A binder for this site on a BrnT family toxin from Pseudomonadota has to deal with two kinds of chemistry at once. The target's strands and helices present aromatic and aliphatic side chains, with acidic and basic residues close beside them. Covering a nonpolar surface is generally favorable, but stripping water from a charge is costly unless the charge finds a partner.

Target sequence: MAERGLDFSRTGELFAGRHFTAQDDRQEYAEDRFITVGVLDARLVVVVWTPRGEVRRIISMRKANDREKSFYAQYLD

Starting nanobody (VHH): QVQLQESGGGLVQAGGSLRLSCAASGNIRNIIAMGWYRQAPGKERELVAGISDRGRIIYADSVKGRFTISRDNAKNTVYLQMNSLKPEDTAVYYCAVLKLGDTSDDVFAEYWGQGTQVTVSS

The predicted pose of the binder on its target:
Amino acid sequence: MAERGLDFSRTGELFAGRHFTAQDDRQEYAEDRFITVGVLDARLVVVVWTPRGEVRRIISMRKANDREKSFYAQYLD
Amino acid sequence: QVQLQESGGGLVQAGGSLRLSCAASGNIRNIIAMGWYRQAPGKERELVAGISDRGRIIYADSVKGRFTISRDNAKNTVYLQMNSLKPEDTAVYYCAVLKLGDTSDDVFAEYWGQGTQVTVSS
């Protein structure tokens, strides 16, 4: 459920704020797969998820590393 | 898995202009930013200009007002119009692409062109 001190139940806060999402199409998945970069508790996080009807099933969630934070600040924030 | 084709470099007199182009091909899905870096001999590579997929544009302070970045989304091509060139702009200019991807350790992948020489004579 929680990963690296992150609470999966709070992903709604991440999607309600500023975020950036792309579909992961690097291979043929059985179901559509998406990557979202956004902020939770003032930390940049990376979430992998799949749609299940009107909700998102969270596959994984982690804090962004230093390189990812730098790219986000430079290009996306 | 992304190929970058750069063009437009060359020799130009100070005060002149050049236009660089970079076309991206291959697996171009989830490109989130494109841009230009440069590296002069004996110096570190530095960002010159970048443009995100949402239209955010950034410039190095040293080129603001002289260089203009633009993007043709239909062609996945980024351009750098370089005006009022100075000898200190002499460098190899690299096209760069930042792609969003799924990795356990790093969600961003960088791809680089081969570089094109820009030489500004006085």
């Amino acid at each position: 459920m929680a990963e690296r001190g992150l609470d999966f139940s709070r992903t709604g806060e991440l999607f309600a704020g500023r975020h950036f999402t792309a579909q992961d199409d690097r291979q043929e998945y059985a179901e559509d797969r998406f990557i979202t970069v956004g902020v939770l508790d003032a930390r940049l996080v990376v979430v992998v998820w799949t749609p299940r009807g009107e909700v998102r099933r969270i596959i994984s969630m982690r804090k962004a590393n230093d390189r990812e934070k730098s790219f986000y600040a430079q290009y996306l924030d | 898995q992304v190929q970058l084709q750069e063009s437009g470099g060359g020799l130009v007199q100070a005060g002149g202009s050049l236009r660089l182009s970079c076309a991206a091909s291959g697996n171009i899905r989830n490109i989130i930013a494109m841009g230009w870096y440069r590296q002069a001999p004996g110096k570190e590579r530095e960002l010159v200009a970048g443009i995100s997929d949402r239209g955010r544009i950034i410039y190095a302070d040293s080129v603001k007002g002289r260089f203009t970045i633009s993007r043709d989304n239909a062609k996945n091509t980024v351009y750098l119009q370089m005006n009022s060139l100075k000898p200190e702009d002499t460098a190899v200019y690299y096209c760069a692409v930042l792609k969003l991807g799924d990795t356990s350790d790093d969600v961003f992948a960088e791809y680089w062109g081969q570089g094109t020489q820009v030489t500004v004579s006085s």

Residues are numbered sequentially along each chain, without an antibody numbering scheme. Every structure and outcome here is a computational prediction, and none has been tested in the laboratory.

In the starting model, the binder's CDR1 lies by target F20 to D25, CDR2 reaches the target's C-terminal end, and CDR3 spans the strands and the helix that carries target E68 and F71. Each trial mutates the current lead, initially the starting design, and is compared with it.

## Trial 1: R56W and L100I

With R56W in CDR2 and L100I in CDR3, predicted affinity is lower. In the current lead, R56 hydrogen bonds to the backbone of target D77, and L100 rests against target A22 and I35. Tryptophan lacks arginine's flexible reach, and isoleucine branches closer to the backbone than leucine. Either could disturb the fit, but the variant cannot be placed reliably on the target.

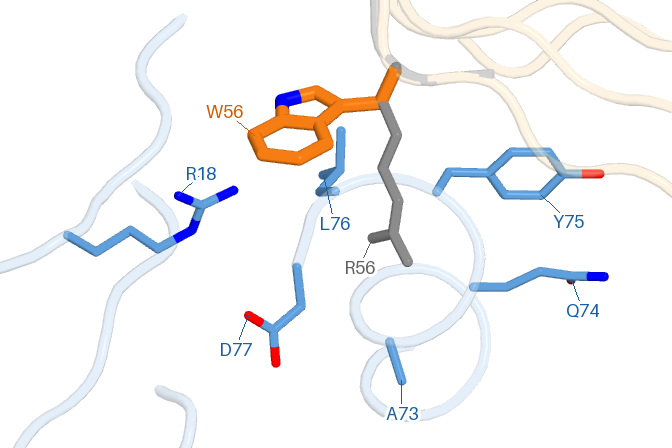
R56W, overlaid on the earlier pose near target R18, L76 and D77, with the old side chain gray, the new one orange and target residues blue. Only one of the repeated predictions is pictured each time, with dashes for its possible hydrogen bonds; some don't hold up in repeat predictions, and the text doesn't count them.

## Trial 2: G101L and T103Y

The CDR3 pair G101L and T103Y is expected to hurt badly. G101 has no consistent target contact, and T103 only grazes target R26 and R62. The variant's pose is uncertain, though the loop may need glycine's flexibility or lack room for larger side chains.

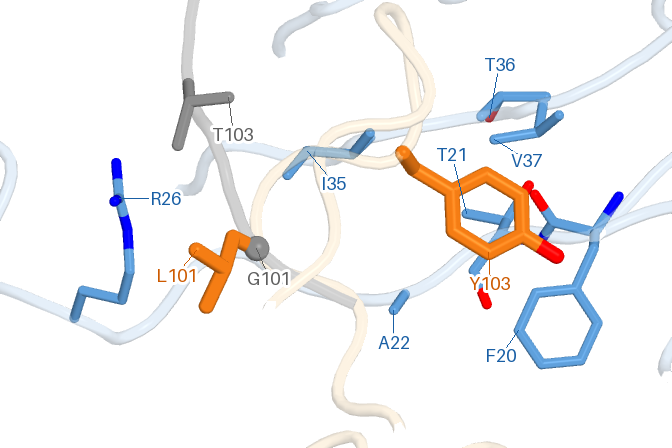
G101L and T103Y, overlaid on the earlier pose near target A22, R26 and I35.

## Trial 3: F108Y

F108Y in CDR3 underperforms by a wide margin in silico. The original phenyl ring nestles among target E68, F71 and L76. Tyrosine adds just a hydroxyl, yet no dependable pose emerges. The pocket probably cannot house or satisfy a polar group at the ring's tip.

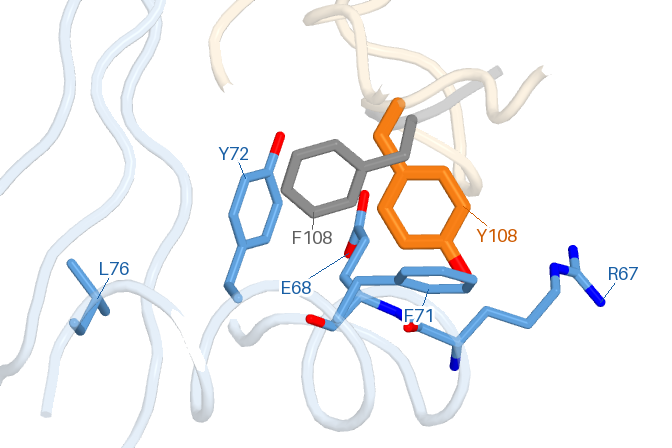
F108Y beside target E68, F71, Y72 and L76.

## Trial 4: L100V and F108Y

Combining L100V with F108Y gives much lower predicted affinity. Valine shortens the side chain that meets target A22 and I35, and the new contacts are unresolved. It does not rescue the tyrosine, whose large penalty hides any effect of its own.

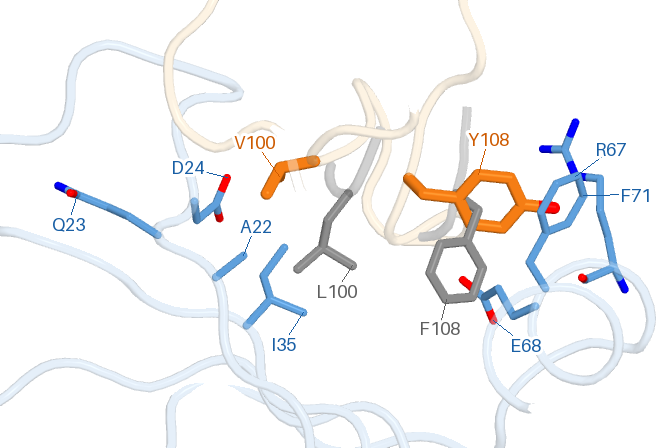
L100V and F108Y with target A22, I35, E68 and F71.

## Trial 5: R54W

R54W in CDR2 leaves predicted affinity about unchanged. Tryptophan keeps arginine's contact with target F20 and adds target L76, while binder F108 reaches target V37. However, binder I58 leaves target Q74 and Y75, and binder E110 loses its salt bridge to target R67. The gains and losses plausibly cancel, and the mutation is not kept.

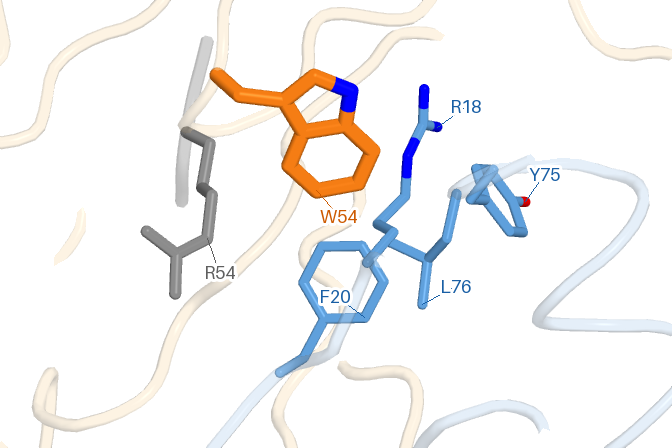
R54W next to target R18, F20 and L76.

## Trial 6: S52D and D106G

S52D in CDR2 and D106G in CDR3 together underperform in silico. S52 lightly brushes target Y75, and D106 forms a salt bridge with target R67 while sitting near target E68. Glycine removes the possible repulsion from E68 but also that bridge, and D52 adds a charge that may go unpaired. Without a trustworthy pose, the cause remains open.

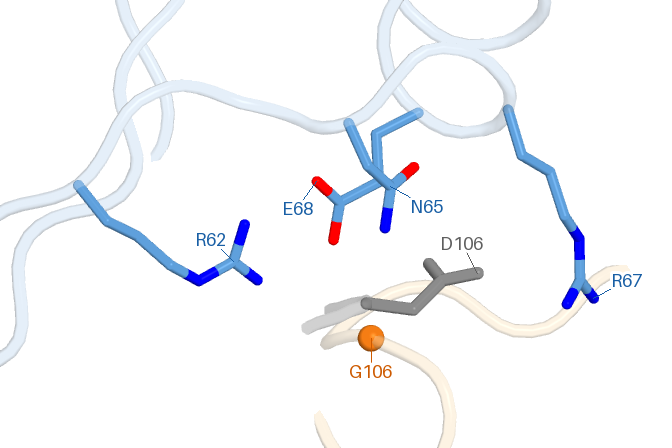
D106G near target N65, R67 and E68.

## Trial 7: N30K and S104W

Predicted affinity is far lower with N30K in CDR1 and S104W in CDR3. N30 fits against target A22 and hydrogen bonds to the backbone of target Q23, whereas S104 scarcely meets target R62. The variant has no clear placement. Lysine may be too long to reproduce the bond, or tryptophan too bulky for the loop.

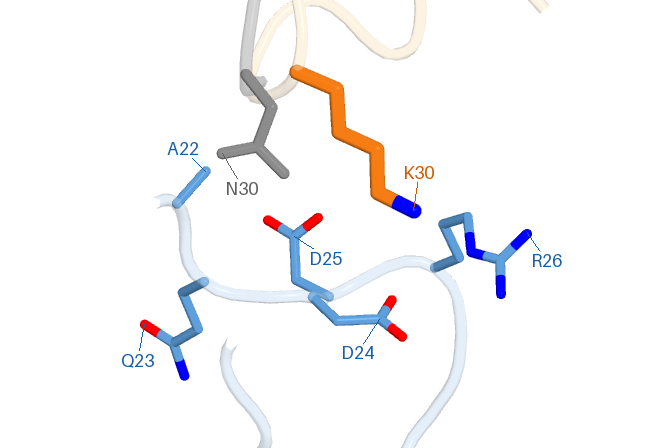
N30K, overlaid on the earlier pose beside target A22, Q23 and D25.

## Trial 8: I32G

I32G in CDR1 is expected to hurt greatly. Isoleucine spans target F20 and L76, and without it the model settles on no firm pose. Glycine likely leaves a hydrophobic gap and may also loosen the loop.

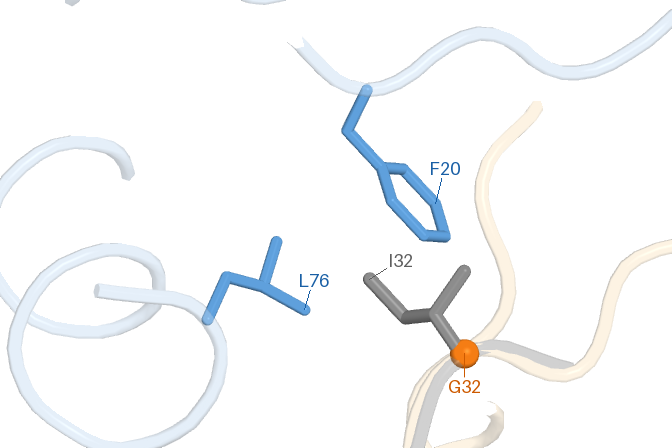
I32G, overlaid on the earlier pose with target F20 and L76.

## Trial 9: V107K

V107K in CDR3 lowers predicted affinity. Valine sits against target V46 and E68, and its backbone hydrogen bonds to E68. A nearby acid might seem to invite lysine, but no reliable pose results. The side chain probably points into a space better suited to a compact nonpolar group.

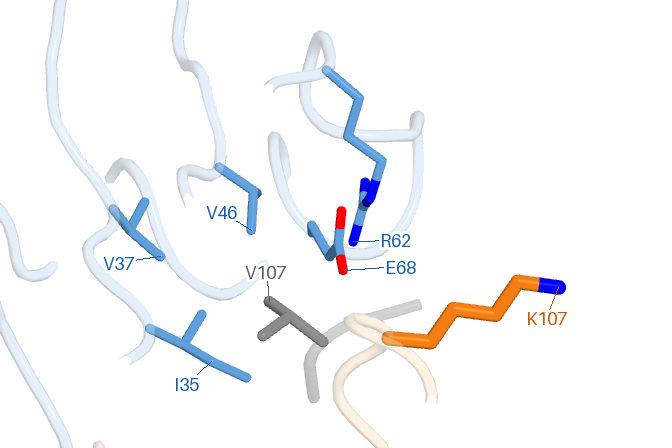
V107K among target I35, V46, R62 and E68.

## Trial 10: S104I

On its own, S104I in CDR3 underperforms in silico. Serine's faint contact with target R62 does not explain this, and isoleucine's contacts are uncertain. A small polar residue may simply suit this stretch of loop.

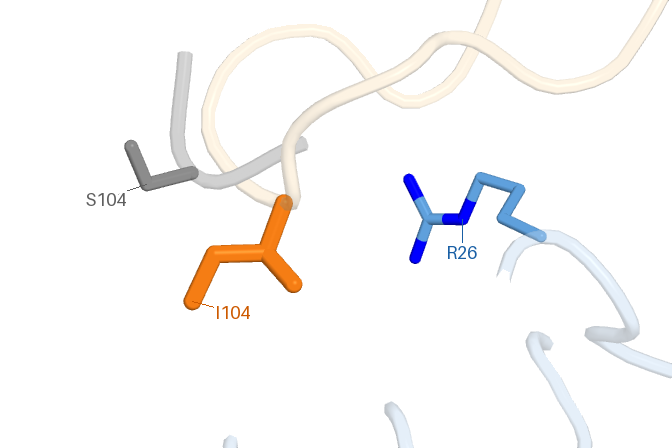
S104I near target R26.

## Trial 11: D102V and V107R

The CDR3 mutations D102V and V107R bring sharply lower predicted affinity. Both original residues make backbone hydrogen bonds, to target R26 and E68 respectively, and the variant cannot be positioned with confidence. Arginine could share lysine's difficulty at position 107, although D102V may also contribute.

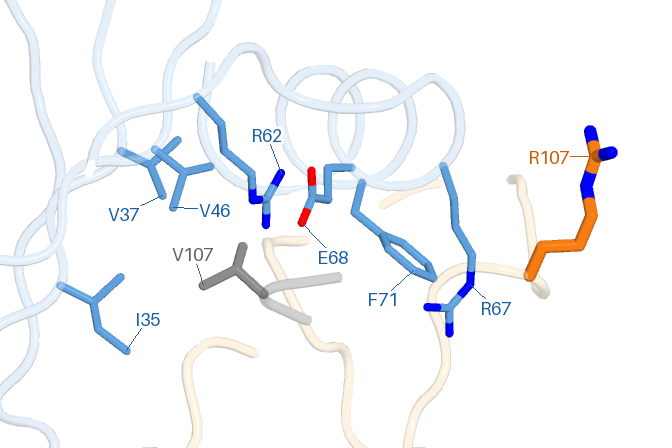
V107R, overlaid on the earlier pose among target I35, V46, R62 and E68.

## Trial 12: I58Q and E110Q

With I58Q in CDR2 and E110Q in CDR3, the design far outperforms the start in silico and becomes the current lead. Q110 gives up the salt bridge to target R67, stays against target F71 and gains a hydrogen bond to target Y75. Its neutral amide may be easier to bury beside these rings. Q58 only skims target Q74 and Y75, where isoleucine made fuller contact.

Elsewhere, binder F108 gains target V37, binder L100 trades target I35 for T21, and binder R29 and I32 lose their packing against target D25 and F20, respectively. Neither mutation can be credited alone.

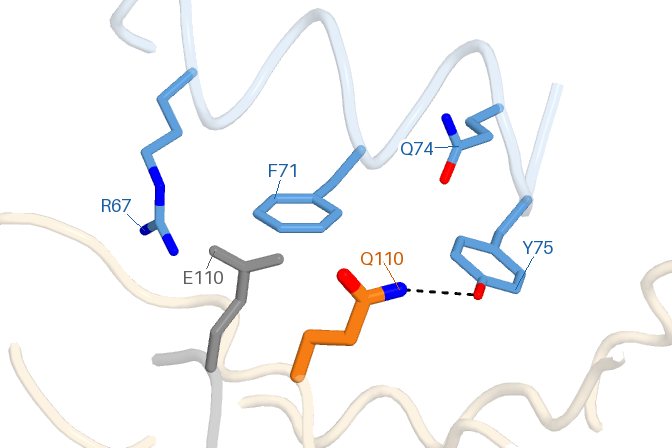
E110Q beside target R67, F71 and Y75.

## Trial 13: G101D

G101D in CDR3 is expected to hurt severely. Glycine lies loosely by target D24, R26 and I35, and aspartate makes only glancing contact with target D25 and R26, so the contacts explain little. Nearby target acids may repel it, but a need for glycine's size or flexibility would also fit trial 2.

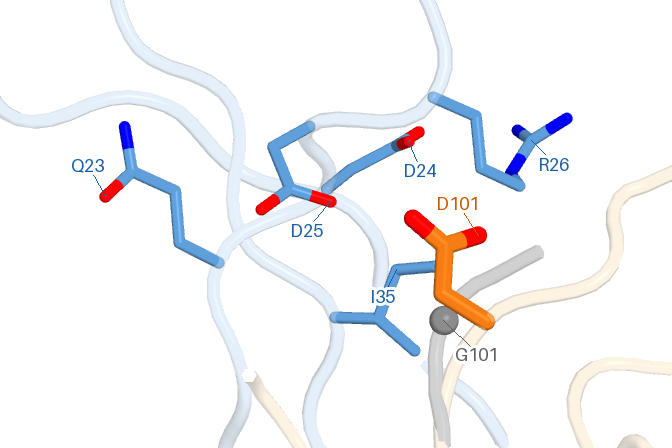
G101D near target D24, D25, R26 and I35.

## Trial 14: M34F and R56N

Predicted affinity is higher with M34F in CDR1 and R56N in CDR2, and both are carried forward. Position 34 remains at the fringe of target Y75. R56 bonds to the backbone of target D77 but lies close to the like charge of target R18. N56 instead rests against R18 and bonds to the backbone of target L76.

Binder S52 also gains contact with target F20, and binder Q58 hydrogen bonds to the backbone of target A73 and D77. Relief of repulsion is a plausible cause, though M34F may play a part.

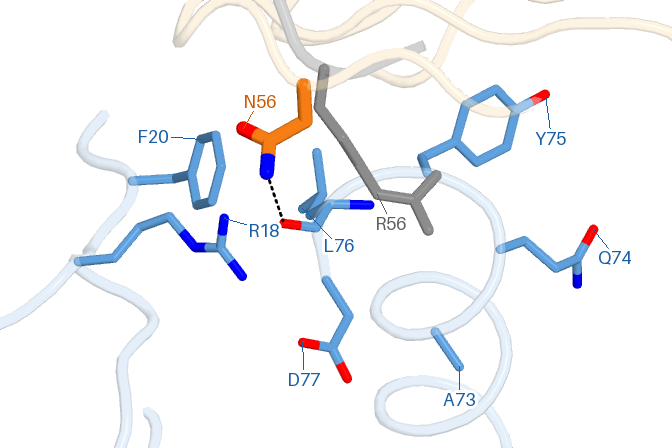
R56N with target R18, F20, L76 and D77.

## Trial 15: S104D and F108K

S104D and F108K, both in CDR3, underperform heavily in silico. S104 hardly reaches target R26, while F108 is tucked among target V37, E68, F71 and L76. The variant's binding mode is unclear. Putting a charge in that largely nonpolar pocket is the likelier problem, given trial 3, but S104D cannot be excluded.

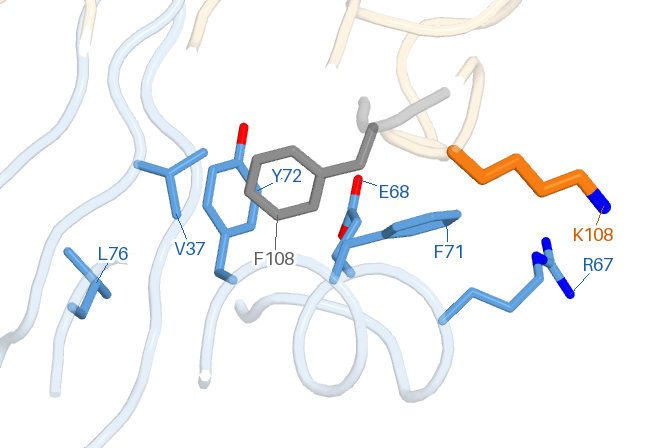
F108K among target V37, E68, F71 and L76.

## Trial 16: R54D

R54D in CDR2 is expected to help, and it is kept. Arginine contacts target F20 and hydrogen bonds to the backbone of target H19. Aspartate loses that bond, retains the F20 contact and forms a salt bridge with target R18. Complementing this charge appears more useful than adding aromatic surface, as tryptophan does on the starting design.

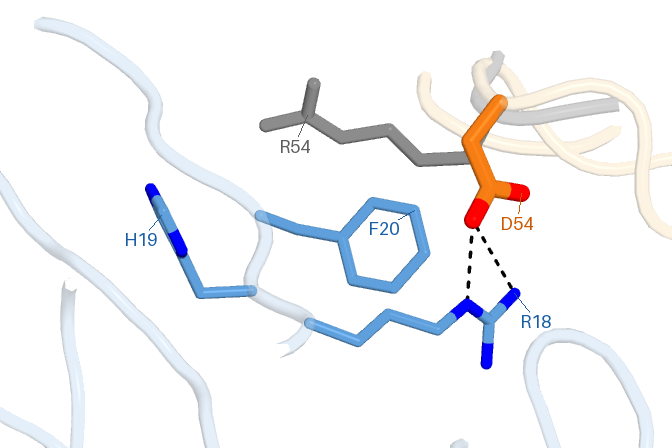
R54D beside target R18, H19 and F20.

## What the predictions favor

The best design carries M34F, R54D, R56N, I58Q and E110Q, and its predicted affinity is far higher than that of the start. Its interface is modelled with confidence.

Final sequence: QVQLQESGGGLVQAGGSLRLSCAASGNIRNIIAFGWYRQAPGKERELVAGISDDGNIQYADSVKGRFTISRDNAKNTVYLQMNSLKPEDTAVYYCAVLKLGDTSDDVFAQYWGQGTQVTVSS

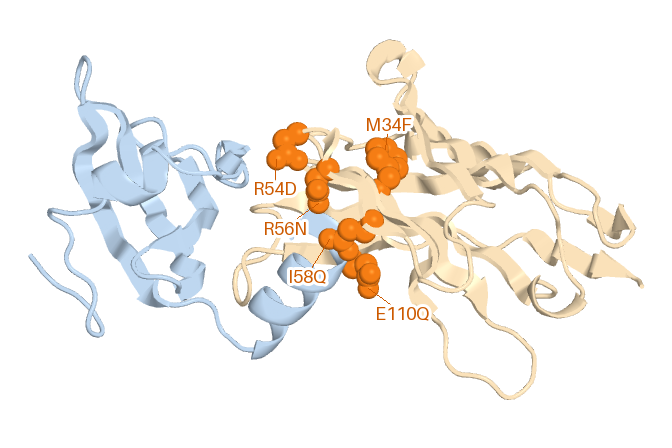
The final complex, with the target pale blue, the binder pale orange and side chains that differ from the start as orange spheres.

The predictions favor a nonpolar core. Binder F108 fills the pocket around target V37, F71 and L76, V107 covers target I35 and V46, and I32 meets target L76, with binder L98 and L100 extending the patch. Around this core, they favor retaining the short amide of N30, glycine at 101, serine at 104 and the pairing of D106 with target R67.

Near target R18, the preferred binder has an acid at 54 and a neutral amide at 56. Glutamines at 58 and 110 supply hydrogen bonds to the target's C-terminal backbone and Y75, although the evidence for these three amides comes from paired mutations. The changes to avoid are a hydroxyl at 108, a positive charge at 107 or 108, loss of the side chain at 32, and added bulk at 101 or 104.